# Mutating a nanobody against a Tissierellia metallopeptidase family protein

The starting design is a nanobody that sits against helices and a strand of its target, a metallopeptidase family protein from Tissierellia.

Target: MRNFPDIDRVQEMLDEIAMGLPKEFFDGLNNGIVLIEEEKFHPETMMNLSKLNIMGEYVREITGNSIRIYYGSFKRLYEGSPEAYIKLRLEDTLLHEFRHHLEHRAGVNDLILEDKRNMERYRERWER

Starting nanobody: QVQLVQSGGGLVQAGGSLRLSCAASVRADYIANWGWYRQAPGKQRELVADIGRFNVIIYADSGKGRFTISRDNAKNTVYLQMNRLKPEDTAVYYCHAYVKLTGPENAWGQGTQVTVSS

Structure prediction before any mutation:
């Protein structure tokens, strides 16, 4: 649909965003960034009769850590938006999930200062 | 011209595991998309998994939760770890790379038979 980029195009946008991040952000993210075609809803919103989409999540598993980005959630929420706006929202979501990753690393690693410095370099983007 | 050389595959019982490998003749830096397709007899070739230059991954539904794609850029190799294999996974598996060097180019590996017995 011309109103929303296909999943291959969104994968390309996410790769471009990832290319611009410090390499250190990816330390310990051994299961990578996974783009999931389906949408996901916040389970708590069913009590309020409205559905809030989950756009991304940071997942910790015994096999490794990953960031999930839900293509279907972006399509539902941003269909009809310009591609540049969609990319900005993808970046916001990805950086938010990386914050969780960096906070997890800081909690299990004595090198907290490096993670805080990395977050400060990207703080302006997160505090719009 | 880009060459993709596959290894791995074979016969395995249902519930078993296999790891497929695919080595490229060019530096991984030039490979924008790298992944695996499969084709069962009488069916169209279908995506299994694809991994981008910075490890953004797409999995097809058929192997989701059971298959893991990864790339090792130092070895110019992409891997597909297949766990909890089912007879429905029986197919020829093809490595695919989309290369952006002097112009766009699609490269395909020679194919590797995977057979999962019940």
């Amino acid at each position: 649909m011309r109103n929303f980029p296909d999943i291959d195009r969104v994968q390309e946008m996410l790769d471009e965003i990832a290319m611009g991040l410090p390499k250190e952000f990816f330390d310990g993210l051994n299961n990578g960034i996974v783009l999931i075609e389906e949408e996901k809803f916040h389970p708590e919103t069913m009590m309020n009769l409205s559905k809030l989409n989950i756009m991304g999540e940071y997942v910790r598993e015994i096999t490794g850590n990953s960031i999930r980005i839900y293509y279907g959630s972006f399509k539902r929420l941003y269909e009809g938006s310009p591609e540049a706006y969609i990319k900005l929202r993808l970046e916001d979501t990805l950086l938010h999930e990386f914050r969780h990753h960096l906070e997890h690393r800081a909690g299990v690693n004595d090198l907290i200062l490096e993670d805080k410095r990395n977050m400060e370099r990207y703080r302006e983007r997160w505090e719009r | 011209q880009v060459q993709l050389v596959q290894s791995g595959g074979g016969l395995v019982q249902a519930g078993g595991s296999l790891r497929l490998s695919c080595a490229a003749s060019v530096r991984a830096d030039y490979i924008a998309n790298w992944g695996w397709y499969r084709q069962a007899p009488g069916k169209q070739r279908e995506l299994v998994a694809d991994i981008g230059r910075f490890n953004v991954i797409i999995y097809a539904d058929s192997g989701k939760g059971r298959f893991t794609i990864s790339r090792d850029n130092a070895k110019n190799t992409v891997y597909l770890q297949m766990n909890r294999l089912k007879p429905e996974d029986t197919a020829v598996y093809y490595c695919h790379a989309y290369v952006k060097l002097t112009g766009p180019e699609n490269a395909w590996g020679q194919g590797t038979q995977v057979t999962v017995s019940s």

Numbering is sequential along each chain, not by an antibody scheme. In the nanobody's second binding loop, CDR2, Arg53, Phe54 and Val56 make backbone hydrogen bonds to the target's helical Asp15, while Ile57 pairs with the target's strand. Nanobody Asn33 and Asp50 hydrogen-bond to target Gln11, and nanobody Lys64 and Lys100 form salt bridges with target Glu38 and Glu12, respectively. All structures and effects here come from computation, not experiment.

## 1. Position 54

Q: What does proline in place of Phe54 do in CDR2?

A: It is expected to reduce affinity. Phe54 lies against target Asp15 and Met19, but the mutant has no reliable pose. Proline lacks an amide hydrogen and restricts the loop, which may cost the backbone bond to Asp15.

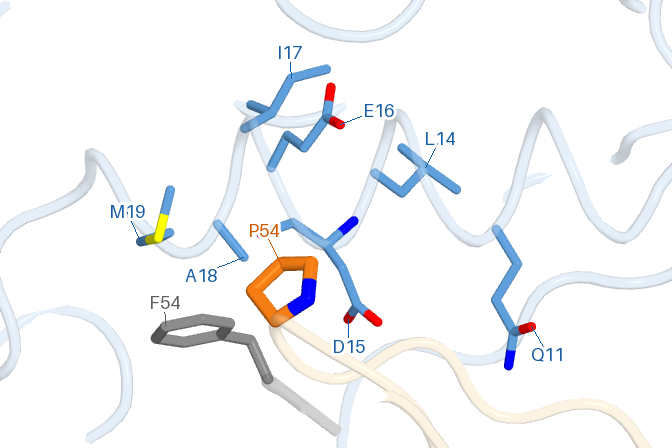
Proline (orange) in place of Phe54 (gray), overlaid on the parent's pose, with target residues including Asp15, Ala18 and Met19 in blue. These views use one predicted model apiece and draw its polar contacts as dashes; some don't hold up in repeat predictions, and the text doesn't count them.

## 2. Positions 52 and 54

Q: How does serine in place of Gly52 fare with histidine in place of Phe54?

A: The calculation disfavors the pair. Gly52 only grazes target Gln11 and Asp15, and the mutant cannot be placed confidently. Crowding by serine or a more polar ring beside target Met19 could be responsible.

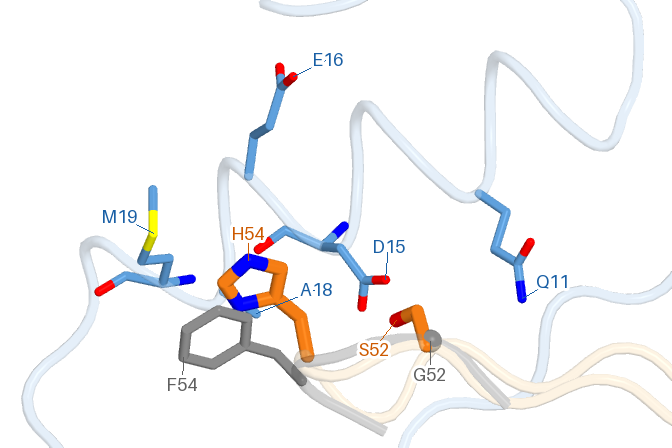
Ser52 and His54 overlaid on the parent's pose, near target Gln11, Asp15 and Met19.

## 3. Positions 51 and 56

Q: What about leucine in place of Ile51 and isoleucine in place of Val56?

A: The predicted effect is negative, with no dependable pose. Ile51 hardly reaches the target, whereas Val56 nestles among target Gln11, Leu14, Asp15 and Ile33. An extra carbon may not fit there, though neither mutation is tested alone.

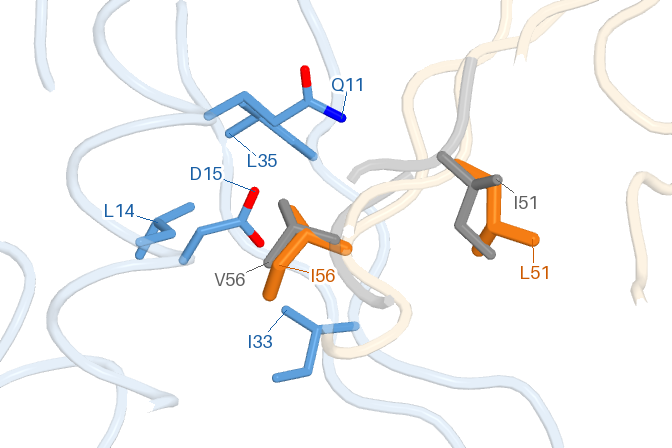
Leu51 and Ile56 with target Gln11, Leu14, Asp15 and Ile33.

## 4. Positions 52 and 54

Q: What follows from glutamate in place of Gly52 and tryptophan in place of Phe54?

A: Affinity is expected to fall, and the mutant's placement is uncertain. Glutamate would bring negative charge near target Asp15, and tryptophan more bulk against the helix. Either could be unwelcome.

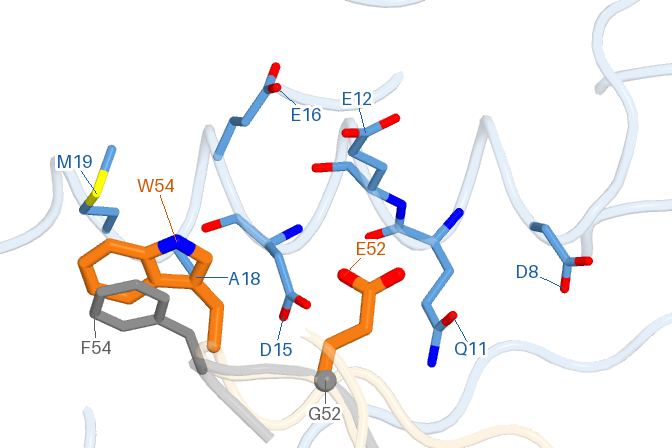
Glu52 and Trp54 overlaid on the parent's pose, near target Glu12, Asp15 and Met19.

## 5. Positions 33 and 55

Q: How does a mutant fare with serine in place of Asn33, in CDR1, and lysine in place of Asn55?

A: It is disfavored by the calculation and finds no convincing pose. Serine may be too short to keep Asn33's hydrogen bond to target Gln11. Asn55 only brushes target Asp15 and Ile33, but losing it could alter the loop's shape.

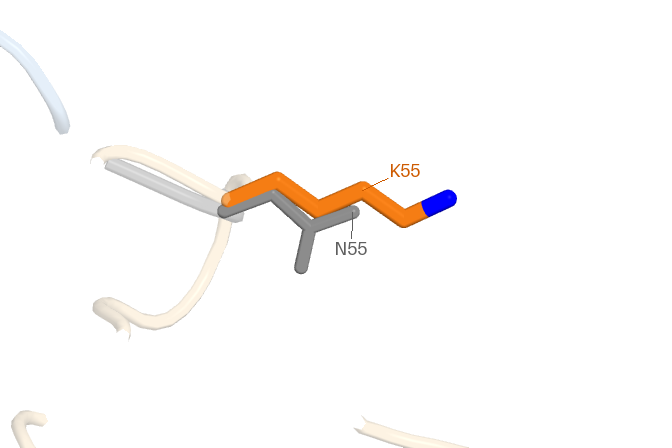
Lysine in place of Asn55, with no target residue near enough to draw.

## 6. Position 52

Q: What does asparagine in place of Gly52 do?

A: The predicted effect is negative, and the pose is unresolved. A side chain here may crowd target Gln11 and Asp15, or strain a turn that glycine adopts easily.

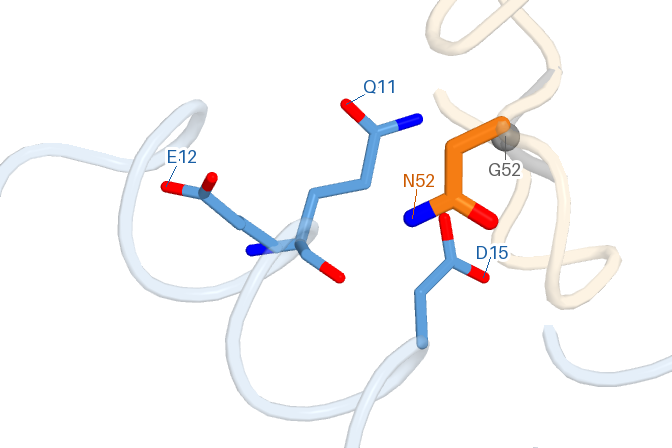
Asn52 overlaid on the parent's pose, near target Gln11, Glu12 and Asp15.

## 7. Position 54

Q: What happens with alanine in place of Phe54?

A: This mutation is expected to enhance affinity and enters the parent sequence. Ala54 keeps the backbone bond and packing with target Asp15, and touches target Ala18 instead of Met19. Nanobody Arg53 now rests on Met19, and nanobody Asn55 gains a backbone bond to target Ile33. Removing the ring plausibly lets the loop settle better.

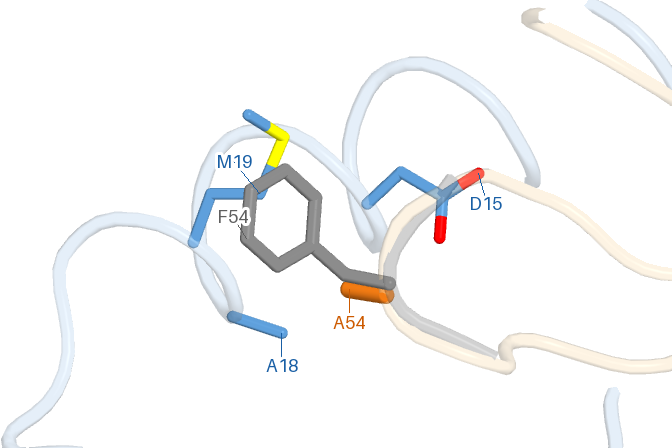
Alanine in place of Phe54, with target Asp15, Ala18 and Met19.

## 8. Position 28

Q: Does serine in place of Ala28, in CDR1, matter?

A: The calculation disfavors it. Neither residue contacts the target consistently, so the contacts offer no explanation.

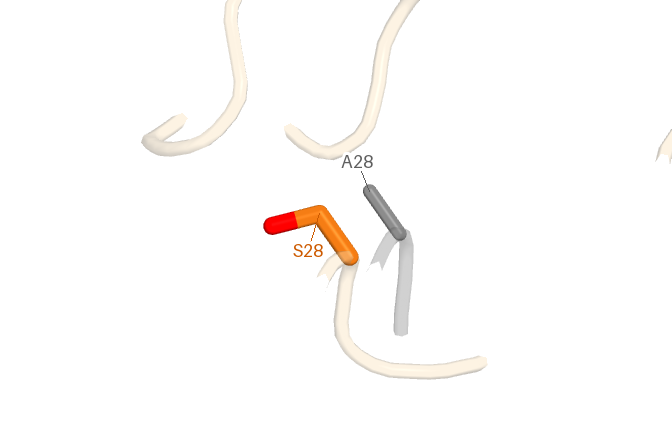
Serine in place of Ala28, with no target residue in drawing range.

## 9. Position 52

Q: What is the effect of alanine in place of Gly52?

A: It is expected to reduce affinity greatly. Glycine's light touch on target Gln11 and Asp15 gives way to an uncertain pose. With its present neighbors, this position seems not to accommodate even a methyl group.

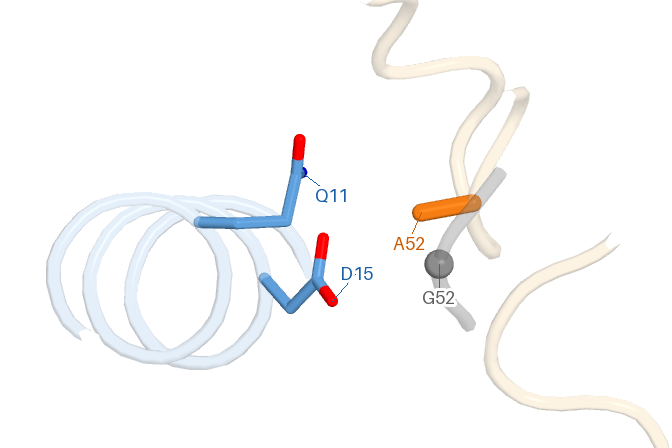
Alanine in place of Gly52, with target Gln11 and Asp15.

## 10. Position 57

Q: How does leucine in place of Ile57 compare?

A: The predicted effect is about neutral, and the parent sequence stays. Leucine keeps the backbone bonds to target Ile33 and Leu35 and adds contact with target Val34. Losses may offset that gain: nanobody Ala54 leaves target Ala18, nanobody Asn55 loses its bond to target Ile33, and nanobody Lys64 loses its salt bridge.

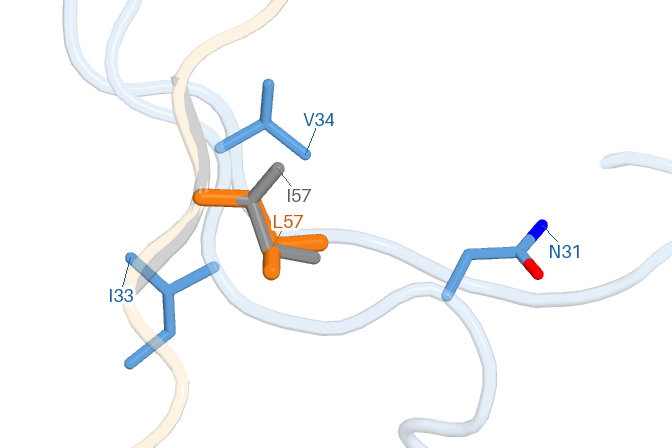
Leucine in place of Ile57, with target Asn31, Ile33 and Val34.

## 11. Position 58

Q: What does threonine in place of Ile58 do in CDR2?

A: The calculation strongly disfavors it. Ile58 fits against target Ile7, Gln11 and Leu35, a largely hydrophobic patch spanning helix and strand. The mutant has no trustworthy pose, probably because the smaller, polar threonine covers this patch poorly.

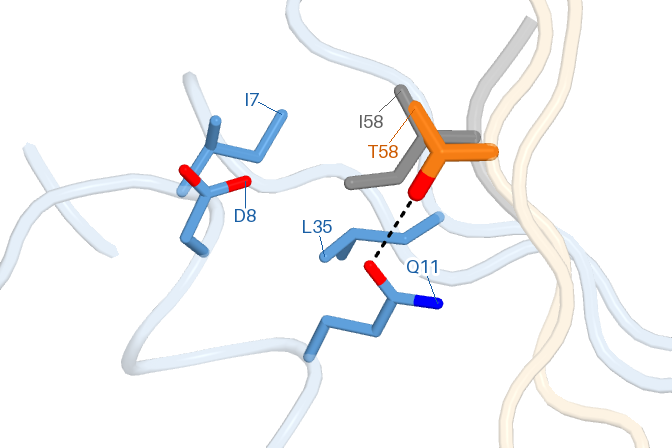
Threonine in place of Ile58, with target Ile7, Gln11 and Leu35.

## 12. Positions 52 and 55

Q: What results from alanine in place of Gly52 with glutamine in place of Asn55?

A: The predicted effect is strongly positive, and both mutations join the parent sequence. Ala52 now presses against target Asp15, while nanobody Ala54 stops doing so. Gln55 keeps the backbone bond to target Ile33.

Ala52 alone is strongly disfavored in the same parent, so its effect depends on position 55. Glutamine may allow a loop shape that makes room for the methyl group. Because Gln55 is never tested alone, the gain cannot be divided between them.

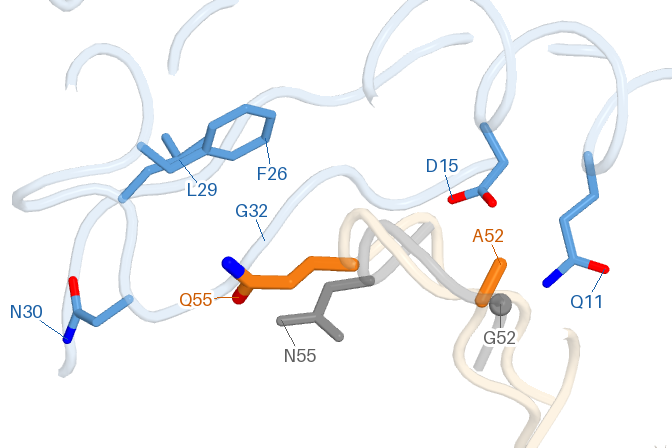
Ala52 and Gln55 with target residues including Gln11, Asp15, Phe26 and Asn30.

## 13. Position 59

Q: What about serine in place of Tyr59, at the end of CDR2?

A: A large drop in affinity is expected. Tyr59 lies over target Val34, and the mutant has no well-defined pose. Serine is probably too small to replace the ring's broad surface.

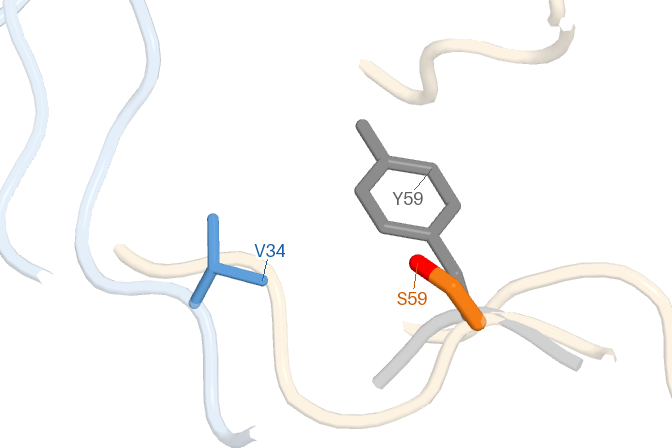
Ser59 overlaid on the parent's pose, near target Val34.

## 14. Positions 53 and 57

Q: How do serine in place of Arg53 and phenylalanine in place of Ile57 fare?

A: This mutant is heavily disfavored by the calculation and cannot be positioned reliably. Serine would likely forfeit arginine's contact with target Met19, while a bulky ring might disturb pairing with target Ile33 and Leu35. Either or both may matter.

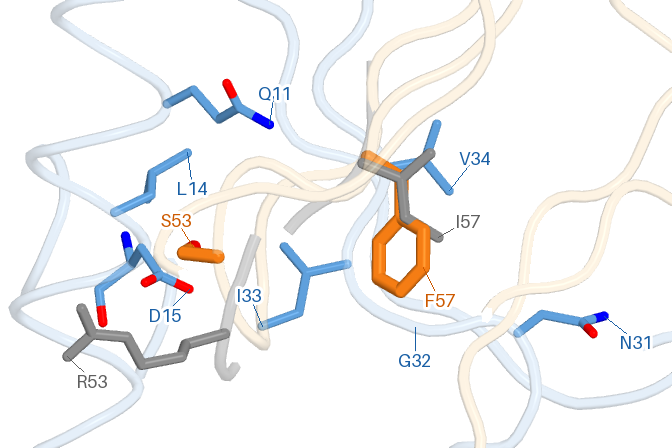
Ser53 and Phe57 overlaid on the parent's pose, near target Asp15, Ile33 and Val34.

## 15. Position 103

Q: Does glutamate in place of Gly103, in CDR3, matter?

A: It is expected to enhance affinity and becomes part of the parent sequence. Neither residue has a lasting contact with the target, so the contacts leave this gain unexplained.

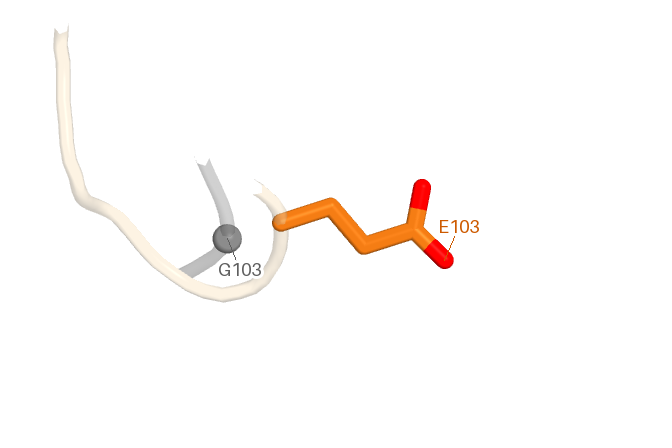
Glutamate in place of Gly103, with no target residue close enough to show.

## 16. Position 57

Q: What does methionine in place of Ile57 do?

A: The predicted effect is negative. Methionine keeps the backbone bonds to target Ile33 and Leu35 and even reaches target Asn31, so lost contacts are not the explanation. Its flexible, unbranched chain may support the strand less well than isoleucine or leucine.

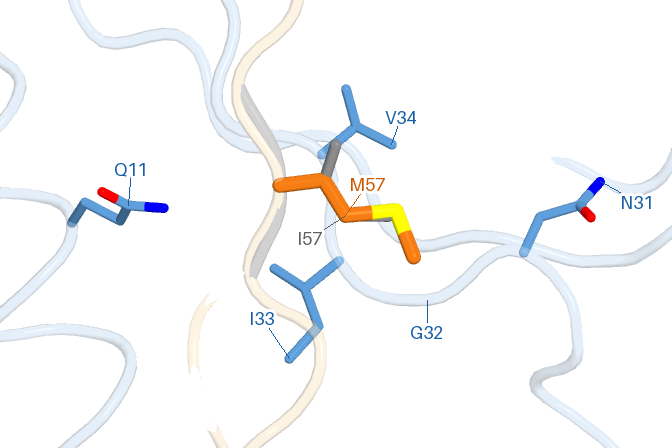
Methionine in place of Ile57, with target Asn31, Ile33 and Val34.

## The final design and what the target wants

The best design carries Ala52, Ala54, Gln55 and Glu103. Its interface is confidently predicted, and the calculation favors it greatly over the start.

Final nanobody: QVQLVQSGGGLVQAGGSLRLSCAASVRADYIANWGWYRQAPGKQRELVADIARAQVIIYADSGKGRFTISRDNAKNTVYLQMNRLKPEDTAVYYCHAYVKLTEPENAWGQGTQVTVSS

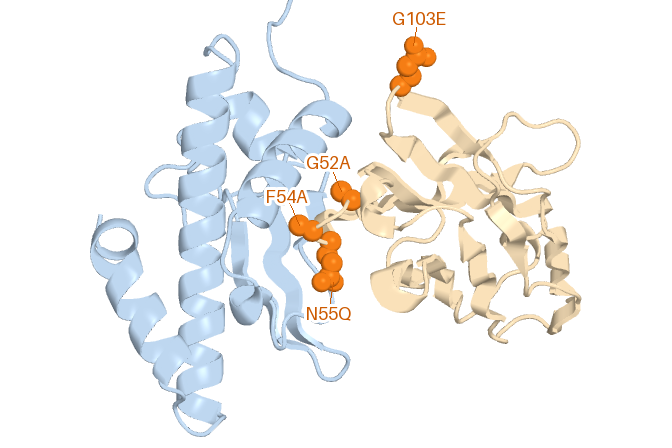
The final complex, with the target pale blue, the nanobody pale orange and the mutated side chains as orange spheres.

The predictions favor a CDR2 that holds the target's helix and strand through backbone hydrogen bonds: nanobody Arg53 and Ala54 to target Asp15, nanobody Gln55 to target Ile33, and nanobody Ile57 to target Ile33 and Leu35. The nanobody's hydrophobic Val56 and Ile58 and aromatic Tyr59 supply packing, and isoleucine or leucine suits position 57. Its Asn33, Asp50, Lys64 and Lys100 keep the surrounding polar contacts.

Against the helix, the predictions favor small side chains: alanine at nanobody position 54, and alanine at 52 when accompanied by Gln55. They also favor Glu103, for no evident reason. They disfavor proline at 54, methionine at 57, small polar residues at 58 or 59, and every tested replacement of Gly52 while Asn55 remains.